# Nanobody variants against the copper chaperone PCu(A)C

An isoleucine on a β-strand offers a nonpolar foothold on the copper chaperone PCu(A)C from Alphaproteobacteria. The site around it consists mostly of strands and mixes valine, alanine and glycine with positively charged lysine and arginine. All structures and binding changes described here were computed, not measured in the laboratory.

Target sequence: MMRWMMTLLAGLLTAVAADAHEAAGQHGGRTTDVGAYHVELVAKGETVDLFVTNAKQEPVSAGGFKGAAILVLGGKATRIPLAPAEGNRLSGTAPMALGERPKGAVQLTGPDGATANGKLH

Starting nanobody: QWQLVESGGGLVQAGGSLRLSCTASGFTSGILFRGWYRQTAGNEREWVAFIFTGGLTLYADSVKGRFTISRDNAKNTVYLQMNSLKPEDTAVYYCATMGRDGTGMTSWGQGTPVTVSS

In silico complex, binder last:
């Protein structure tokens, strides 16, 4: 019991460090770590989608999550609320069509109420 | 209600350094991030650097590697350390705060002018 729990904690810490590199996500978006979750942000026109996976990159149901994208648009920080949608997707609408990769961050609140932020690369 | 007071601006030679401070007073809840914008004459304010409540930092490409944002939570103060200053950094620097709800609750200070001579 205790060895298994310690192995999980050590694995989580090393997985966070190993996920420092940015790779193209399964939906062609921008990936980052947010707390215990791996996320992928996809912007298509004015639609902003966030796909949530666990540390093993398995989809996690979006129900019970709250999210936001904080993007620098036109030189100003803009908060885009993201609400649970189907599957592991949270979704929201930007005030304008998103262009090239705007700088920003993702905020995610899990079902346990814990909130974390991740930088978009 | 927020009050933001910027300080630390002035005249400096190119290649020099300045440290800006922004102290918030009043009751503050629901803050998403604090940071700095700058404005040159005839232009809109452009973002410079943000620091989120959790400590995450973001920088504009034009200042990355030269500017460092930090904070002292006990003093409700955010700092901008500006190194390797260039004439293009000449601007009025504004401290800003964004609330967690994101409804446009950005508060601004009065600004602190920075002039970088060549």
């Amino acid at each position: 019991m205790m060895r298994w729990m310690m192995t999980l904690l050590a694995g989580l810490l090393t997985a966070v460090a190993a996920d420092a590199h940015e790779a193209a996500g399964q939906h062609g978006g921008r990936t980052t770590d947010v707390g215990a979750y791996h996320v992928e942000l996809v912007a298509k026109g004015e639609t902003v989608d966030l796909f949530v996976t666990n540390a093993k990159q398995e989809p996690v149901s979006a129900g019970g999550f709250k999210g936001a994208a904080i993007l620098v648009l036109g030189g100003k920080a803009t908060r885009i609320p993201l609400a649970p949608a189907e599957g592991n997707r949270l979704s929201g609408t930007a005030p304008m069509a998103l262009g090239e990769r705007p700088k920003g961050a993702v905020q995610l609140t899990g079902p346990d109420g814990a909130t974390a932020n991740g930088k978009l690369h | 209600q927020w009050q933001l007071v910027e300080s630390g601006g002035g005249l400096v030679q190119a290649g020099g350094s300045l440290r800006l401070s922004c102290t918030a007073s009043g009751f503050t809840s629901g803050i998403l991030f604090r940071g700095w914008y700058r404005q040159t004459a005839g232009n809109e304010r452009e973002w410079v650097a943000f620091i989120f409540t959790g400590g995450l930092t973001l920088y504009a490409d034009s200042v990355k590697g030269r500017f460092t944002i930090s904070r002292d939570n006990a003093k409700n103060t955010v700092y901008l350390q500006m190194n390797s200053l260039k004439p293009e950094d000449t601007a009025v620097y504004y401290c800003a705060t964004m609330g967690r709800d994101g409804t446009g609750m950005t508060s601004w200070g009065q600004g602190t002018p920075v002039t970088v001579s060549s």

Residues are numbered sequentially along each chain, not by an antibody scheme. In the starting model, that isoleucine, the target's I70, lay against binder residues L32 in CDR1 and F52 in CDR2, while binder residues F33, F50 and M98 gathered around the target's A77. Each round mutated the parent, meaning the best nanobody so far.

Round 1. F52Y was predicted to impair binding severely. The parent's F52 rested on the target's I70 and A105, but the variant could not be placed reliably. Tyrosine adds only a hydroxyl, which may have been too polar or too bulky for this nonpolar patch.

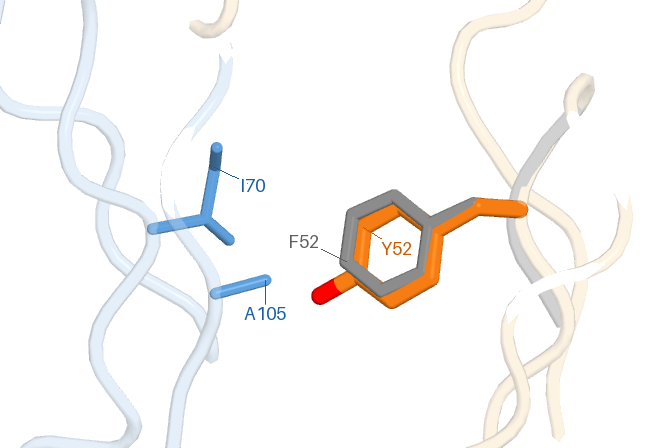
F52Y overlaid on the parent's pose near target I70 and A105, with the old side chain gray, the new one orange and target residues blue. Each close-up shows one of several predicted models, with close polar atoms joined by dashes; only those that persist from model to model count as bonds in the text.

Round 2. L58Q, in CDR2, scored below the parent. Leucine had lain against the target's G104 and K119, and the glutamine variant's pose was uncertain. In this parent, the amide apparently did not make up for the loss of nonpolar surface.

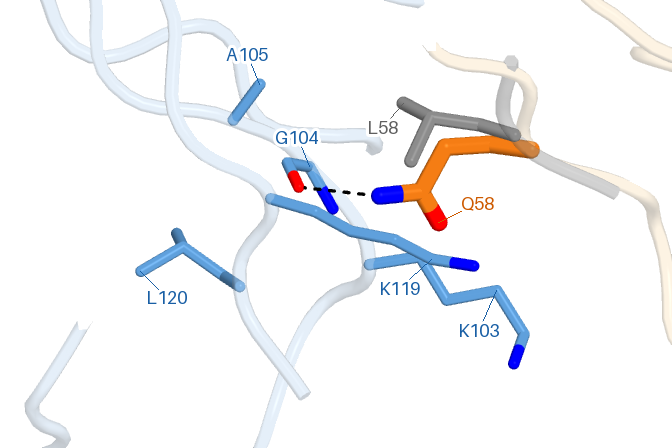
L58Q with target K103, G104, A105, K119 and L120.

Round 3. L58N gave a large predicted loss. No dependable pose emerged, but asparagine is polar and shorter than glutamine, so it may have been less able to span leucine's footprint on the target's G104 and K119.

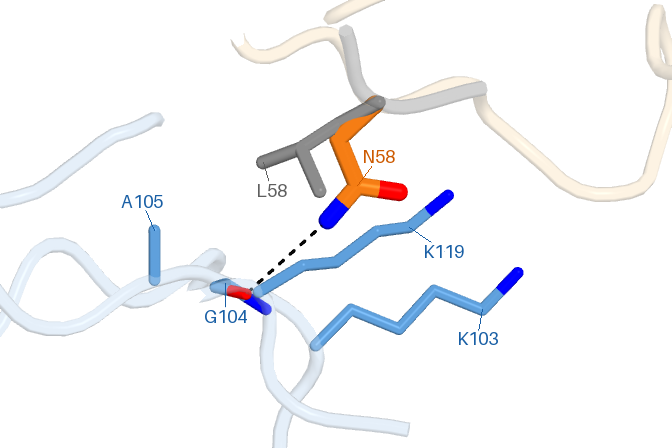
L58N with target K103, G104, A105 and K119.

Round 4. F33I, in CDR1, ranked higher and became the parent. Phenylalanine had contacted the target's A77, whereas isoleucine met its I70, and binder L32 lost contact there. Binder F50 gained the target's V72, binder M105 reached its A77, and binder T103 formed a backbone-to-backbone hydrogen bond with its R79. The smaller side chain may have let the neighboring loops settle closer.

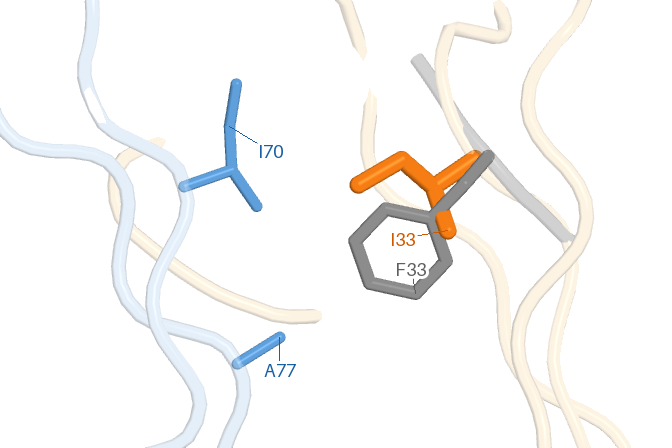
F33I with target I70 and A77.

Round 5. F52Q and L56M together scored far below the parent. Binder F52 had covered the target's I70 and A105, and binder L56 its G118 and K119; the new contacts could not be assigned. A polar group at position 52 is a plausible cause, as with tyrosine, but the mutations were not separated.

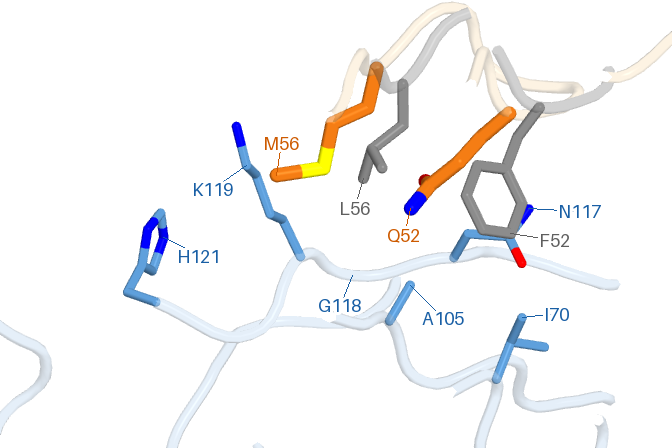
F52Q and L56M overlaid on the parent's pose near target I70, A105, N117, G118 and K119.

Round 6. The predicted effect of G102W, in CDR3, was negative. Both residues only grazed the target's R79, and binder M105 lost its contact with the target's A77. The large ring may have disturbed the loop without adding useful packing.

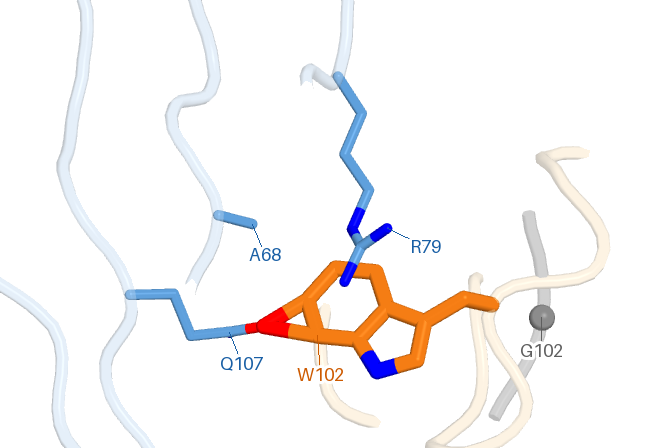
G102W near target A68, R79 and Q107, with the parent overlaid on the new pose.

Round 7. G104R, in the binder's CDR3, left the ranking essentially unchanged and was not kept. Like glycine, arginine made only marginal contact with the target's A77, suggesting that this side chain had little part in the interface.

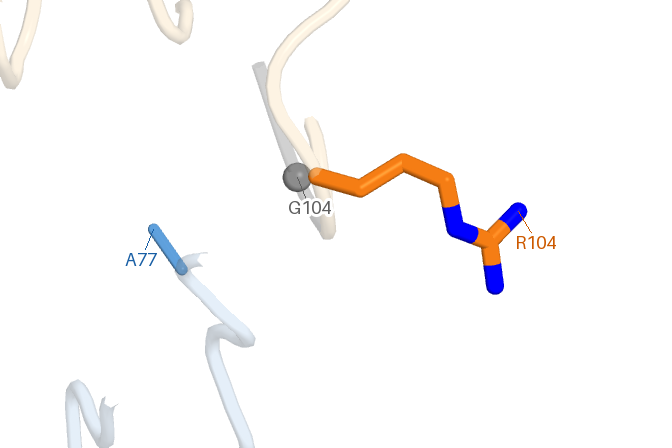
Binder mutation G104R with target A77.

Round 8. L58Q, now in the parent carrying I33, ranked lower. Leucine had still rested on the target's G104 and K119, and the variant's placement was too uncertain to show what glutamine offered in exchange.

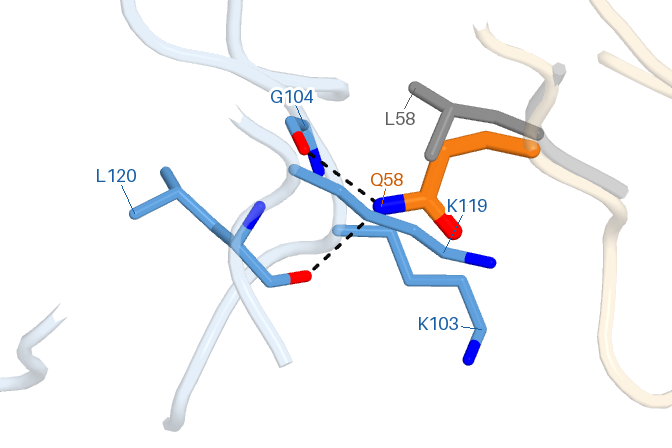
L58Q with target K103, G104, K119 and L120.

Round 9. L58S was predicted to impair binding greatly. The model gave no trustworthy pose. Serine, like asparagine, was probably too short and polar to replace leucine against the target's G104 and K119.

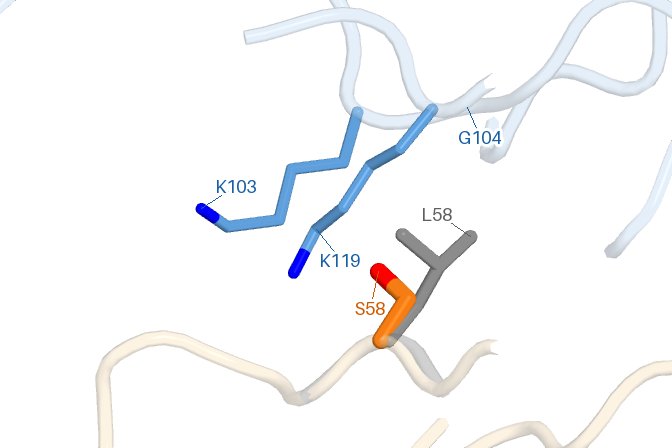
L58S overlaid on the parent's pose near target K103, G104 and K119.

Round 10. F50I with M98G produced a large predicted loss. In CDR2, F50 had contacted the target's V72 and A77; in CDR3, M98 had contacted its A77 and R79. The variant had no settled pose. Both mutations removed nonpolar bulk around the same alanine, perhaps leaving a gap, but neither can be blamed alone.

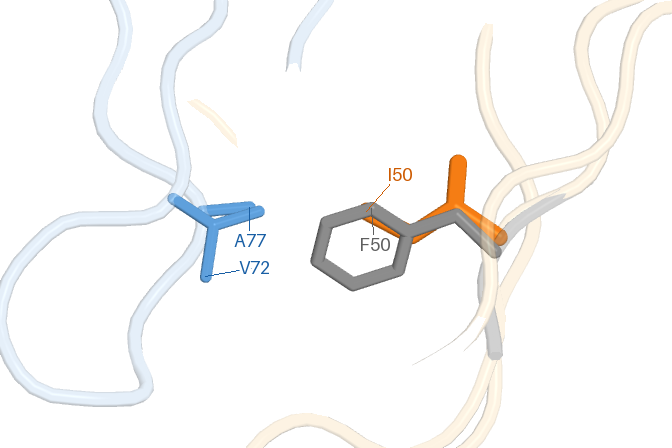
F50I with target V72 and A77.

Round 11. I33K with M98Q ranked far lower. Binder I33 had met the target's I70, and binder M98 its A77 and R79, while their replacements could not be located with confidence. Either could have weakened nonpolar packing, and lysine also brought positive charge to an already basic site.

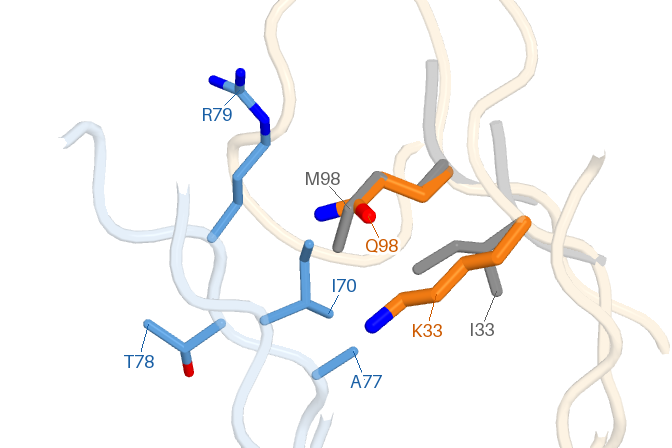
I33K and M98Q overlaid on the parent's pose near target I70, A77, T78 and R79.

Round 12. I33L with G102S was predicted to improve binding, and both were carried forward. Leucine touched the target's I70 more lightly than isoleucine had, while binder L32 regained its contact there. Serine, like glycine, only brushed the target's R79. Binder M98 and M105 lost their packing with the target's R79 and A77, respectively. These contacts neither explain the gain nor assign it to one mutation.

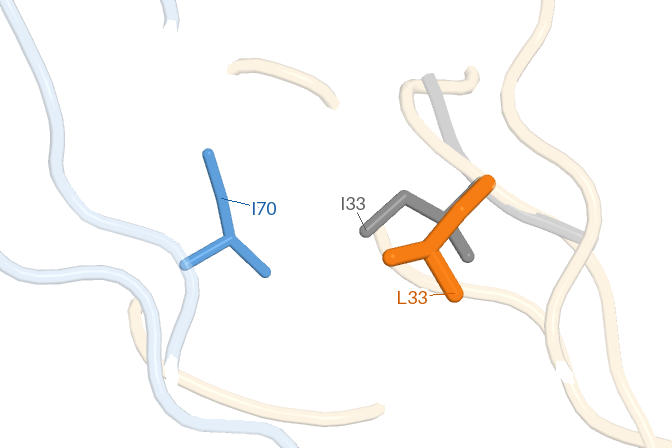
I33L with target I70.

Round 13. M98R had a strongly negative predicted effect. Methionine had lain against the target's A77, and the variant found no reliable pose. Arginine's charged tip may have suited neither that small nonpolar residue nor the target's nearby R79.

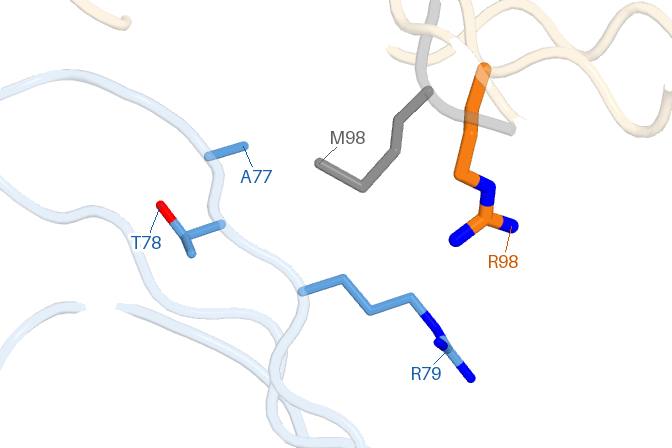
M98R overlaid on the parent's pose near target A77, T78 and R79.

Round 14. Y59K, in CDR2, scored about level with the parent and was not retained. Both side chains merely skirted the target's K103, which probably explains why the added charge mattered little.

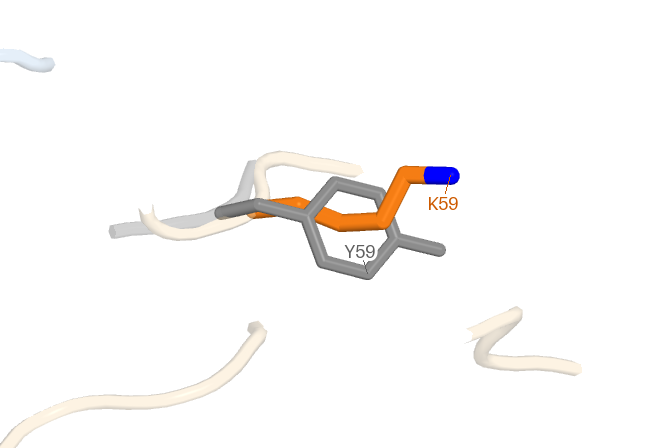
Y59K, with no target residue close enough to be drawn.

Round 15. F52L brought a predicted gain and entered the parent. Phenylalanine had covered the target's I70 and A105, whereas leucine leaned on its N117. Binder L32 also moved from the target's I70 to its R79. A smaller side chain that stayed nonpolar seems to have fitted this space better.

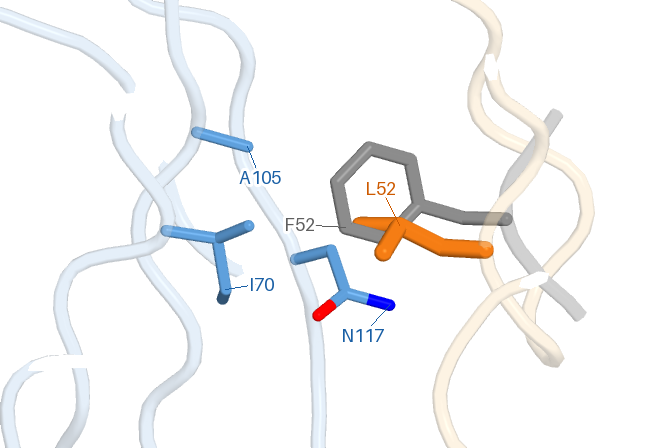
F52L with target I70, A105 and N117.

Round 16. S102W scored far below the parent. Serine and tryptophan each made only glancing contact with the target's R79, so the contacts do not account for the loss. Together with round 6, the result suggests that this loop position tolerated a bulky ring poorly.

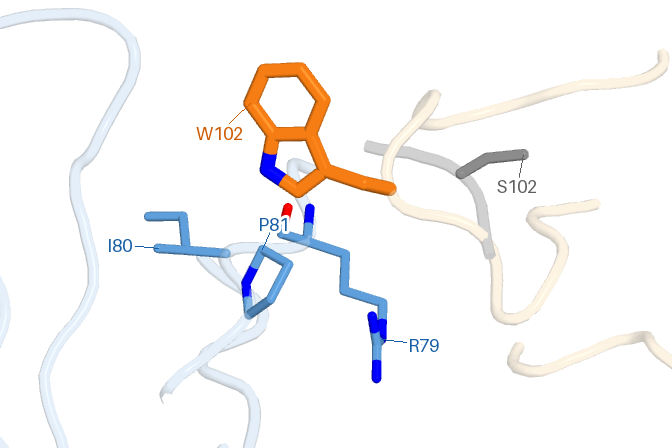
S102W with target R79, I80 and P81.

Round 17. L33D ranked far lower. Leucine had lightly touched the target's I70 and A77, whereas aspartate formed a salt bridge with its R79. That arginine lost its packing with binder L32 and its backbone hydrogen bond with binder R100, and binder M98 shifted from the target's T78 to its I70. The new charge pair apparently cost more than it supplied.

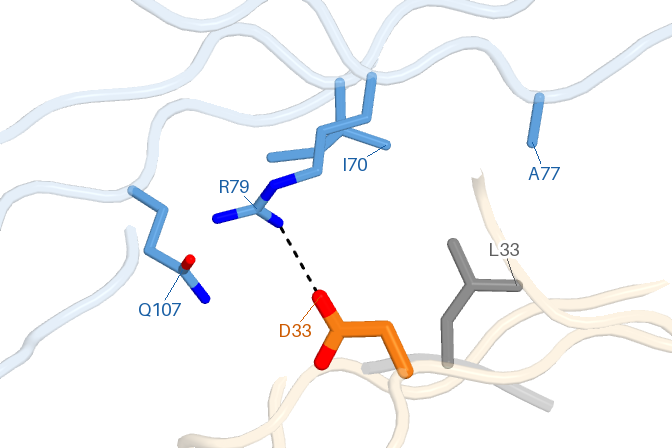
L33D with target I70, A77, R79 and Q107.

Round 18. L58Q, in the parent carrying L33, L52 and S102, had a positive predicted effect and was kept. Leucine had contacted the target's K103, G104 and K119. Glutamine preserved the packing on G104 and K119 and hydrogen-bonded to the target's backbone at G104 and L120. Binder L52 gained the target's I70, binder L56 gained its A105, and binder F50 exchanged its contact with target A77 for target G104. Since the same mutation ranked lower in rounds 2 and 8, the intervening changes, perhaps the nearby F52L, may have let the amide reach its partners.

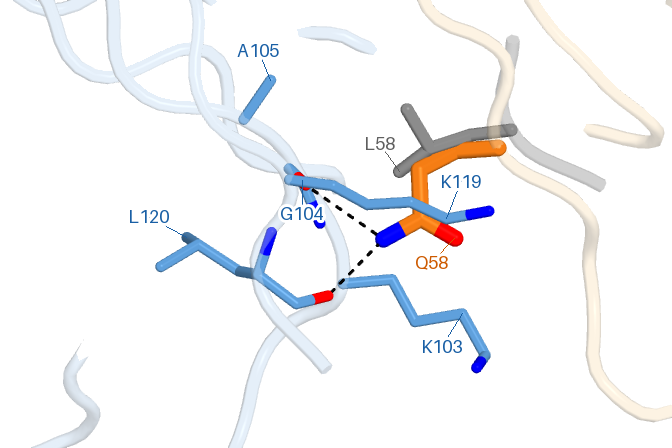
L58Q with target K103, G104, A105, K119 and L120.

The round 18 variant was the best overall. It differed from the start by F33L, F52L, L58Q and G102S, ranked far higher, and had a confidently modelled interface.

Final nanobody: QWQLVESGGGLVQAGGSLRLSCTASGFTSGILLRGWYRQTAGNEREWVAFILTGGLTQYADSVKGRFTISRDNAKNTVYLQMNSLKPEDTAVYYCATMGRDSTGMTSWGQGTPVTVSS

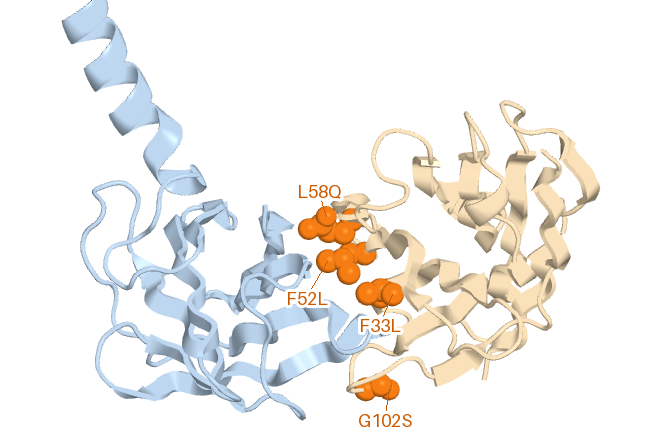
The final complex, with the target pale blue, the binder pale orange and side chains that differ from the start as orange spheres.

The predictions favor a binder that covers the target's I70, V72, A77 and A105 with nonpolar side chains. Leucine was preferred to phenylalanine at binder position 52, and isoleucine or leucine suited position 33. Binder F50, L56 and M98 completed this surface, although only M98 was tested alone. Position 58 appears to need enough length to reach the target's G104 and K119: leucine served in the earlier parents, and glutamine ranked higher only alongside L33, L52 and S102.

Polar contacts surrounded this patch in the final model. Framework residues Y37 and W47 hydrogen-bonded to the target's backbone at A77 and G75, and binder D61 paired with the target's K103. Backbone hydrogen bonds also joined binder T57 to the target's K119, and binder R100 and T103 to its R79. None of these binder positions was varied.

The predictions disfavor polar groups at binder position 52, charge at 33, arginine at 98, short polar residues at 58 and tryptophan at 102. Despite the site's positive charge, they favor close nonpolar packing and hydrogen bonds to the backbone over a new salt bridge that displaces them.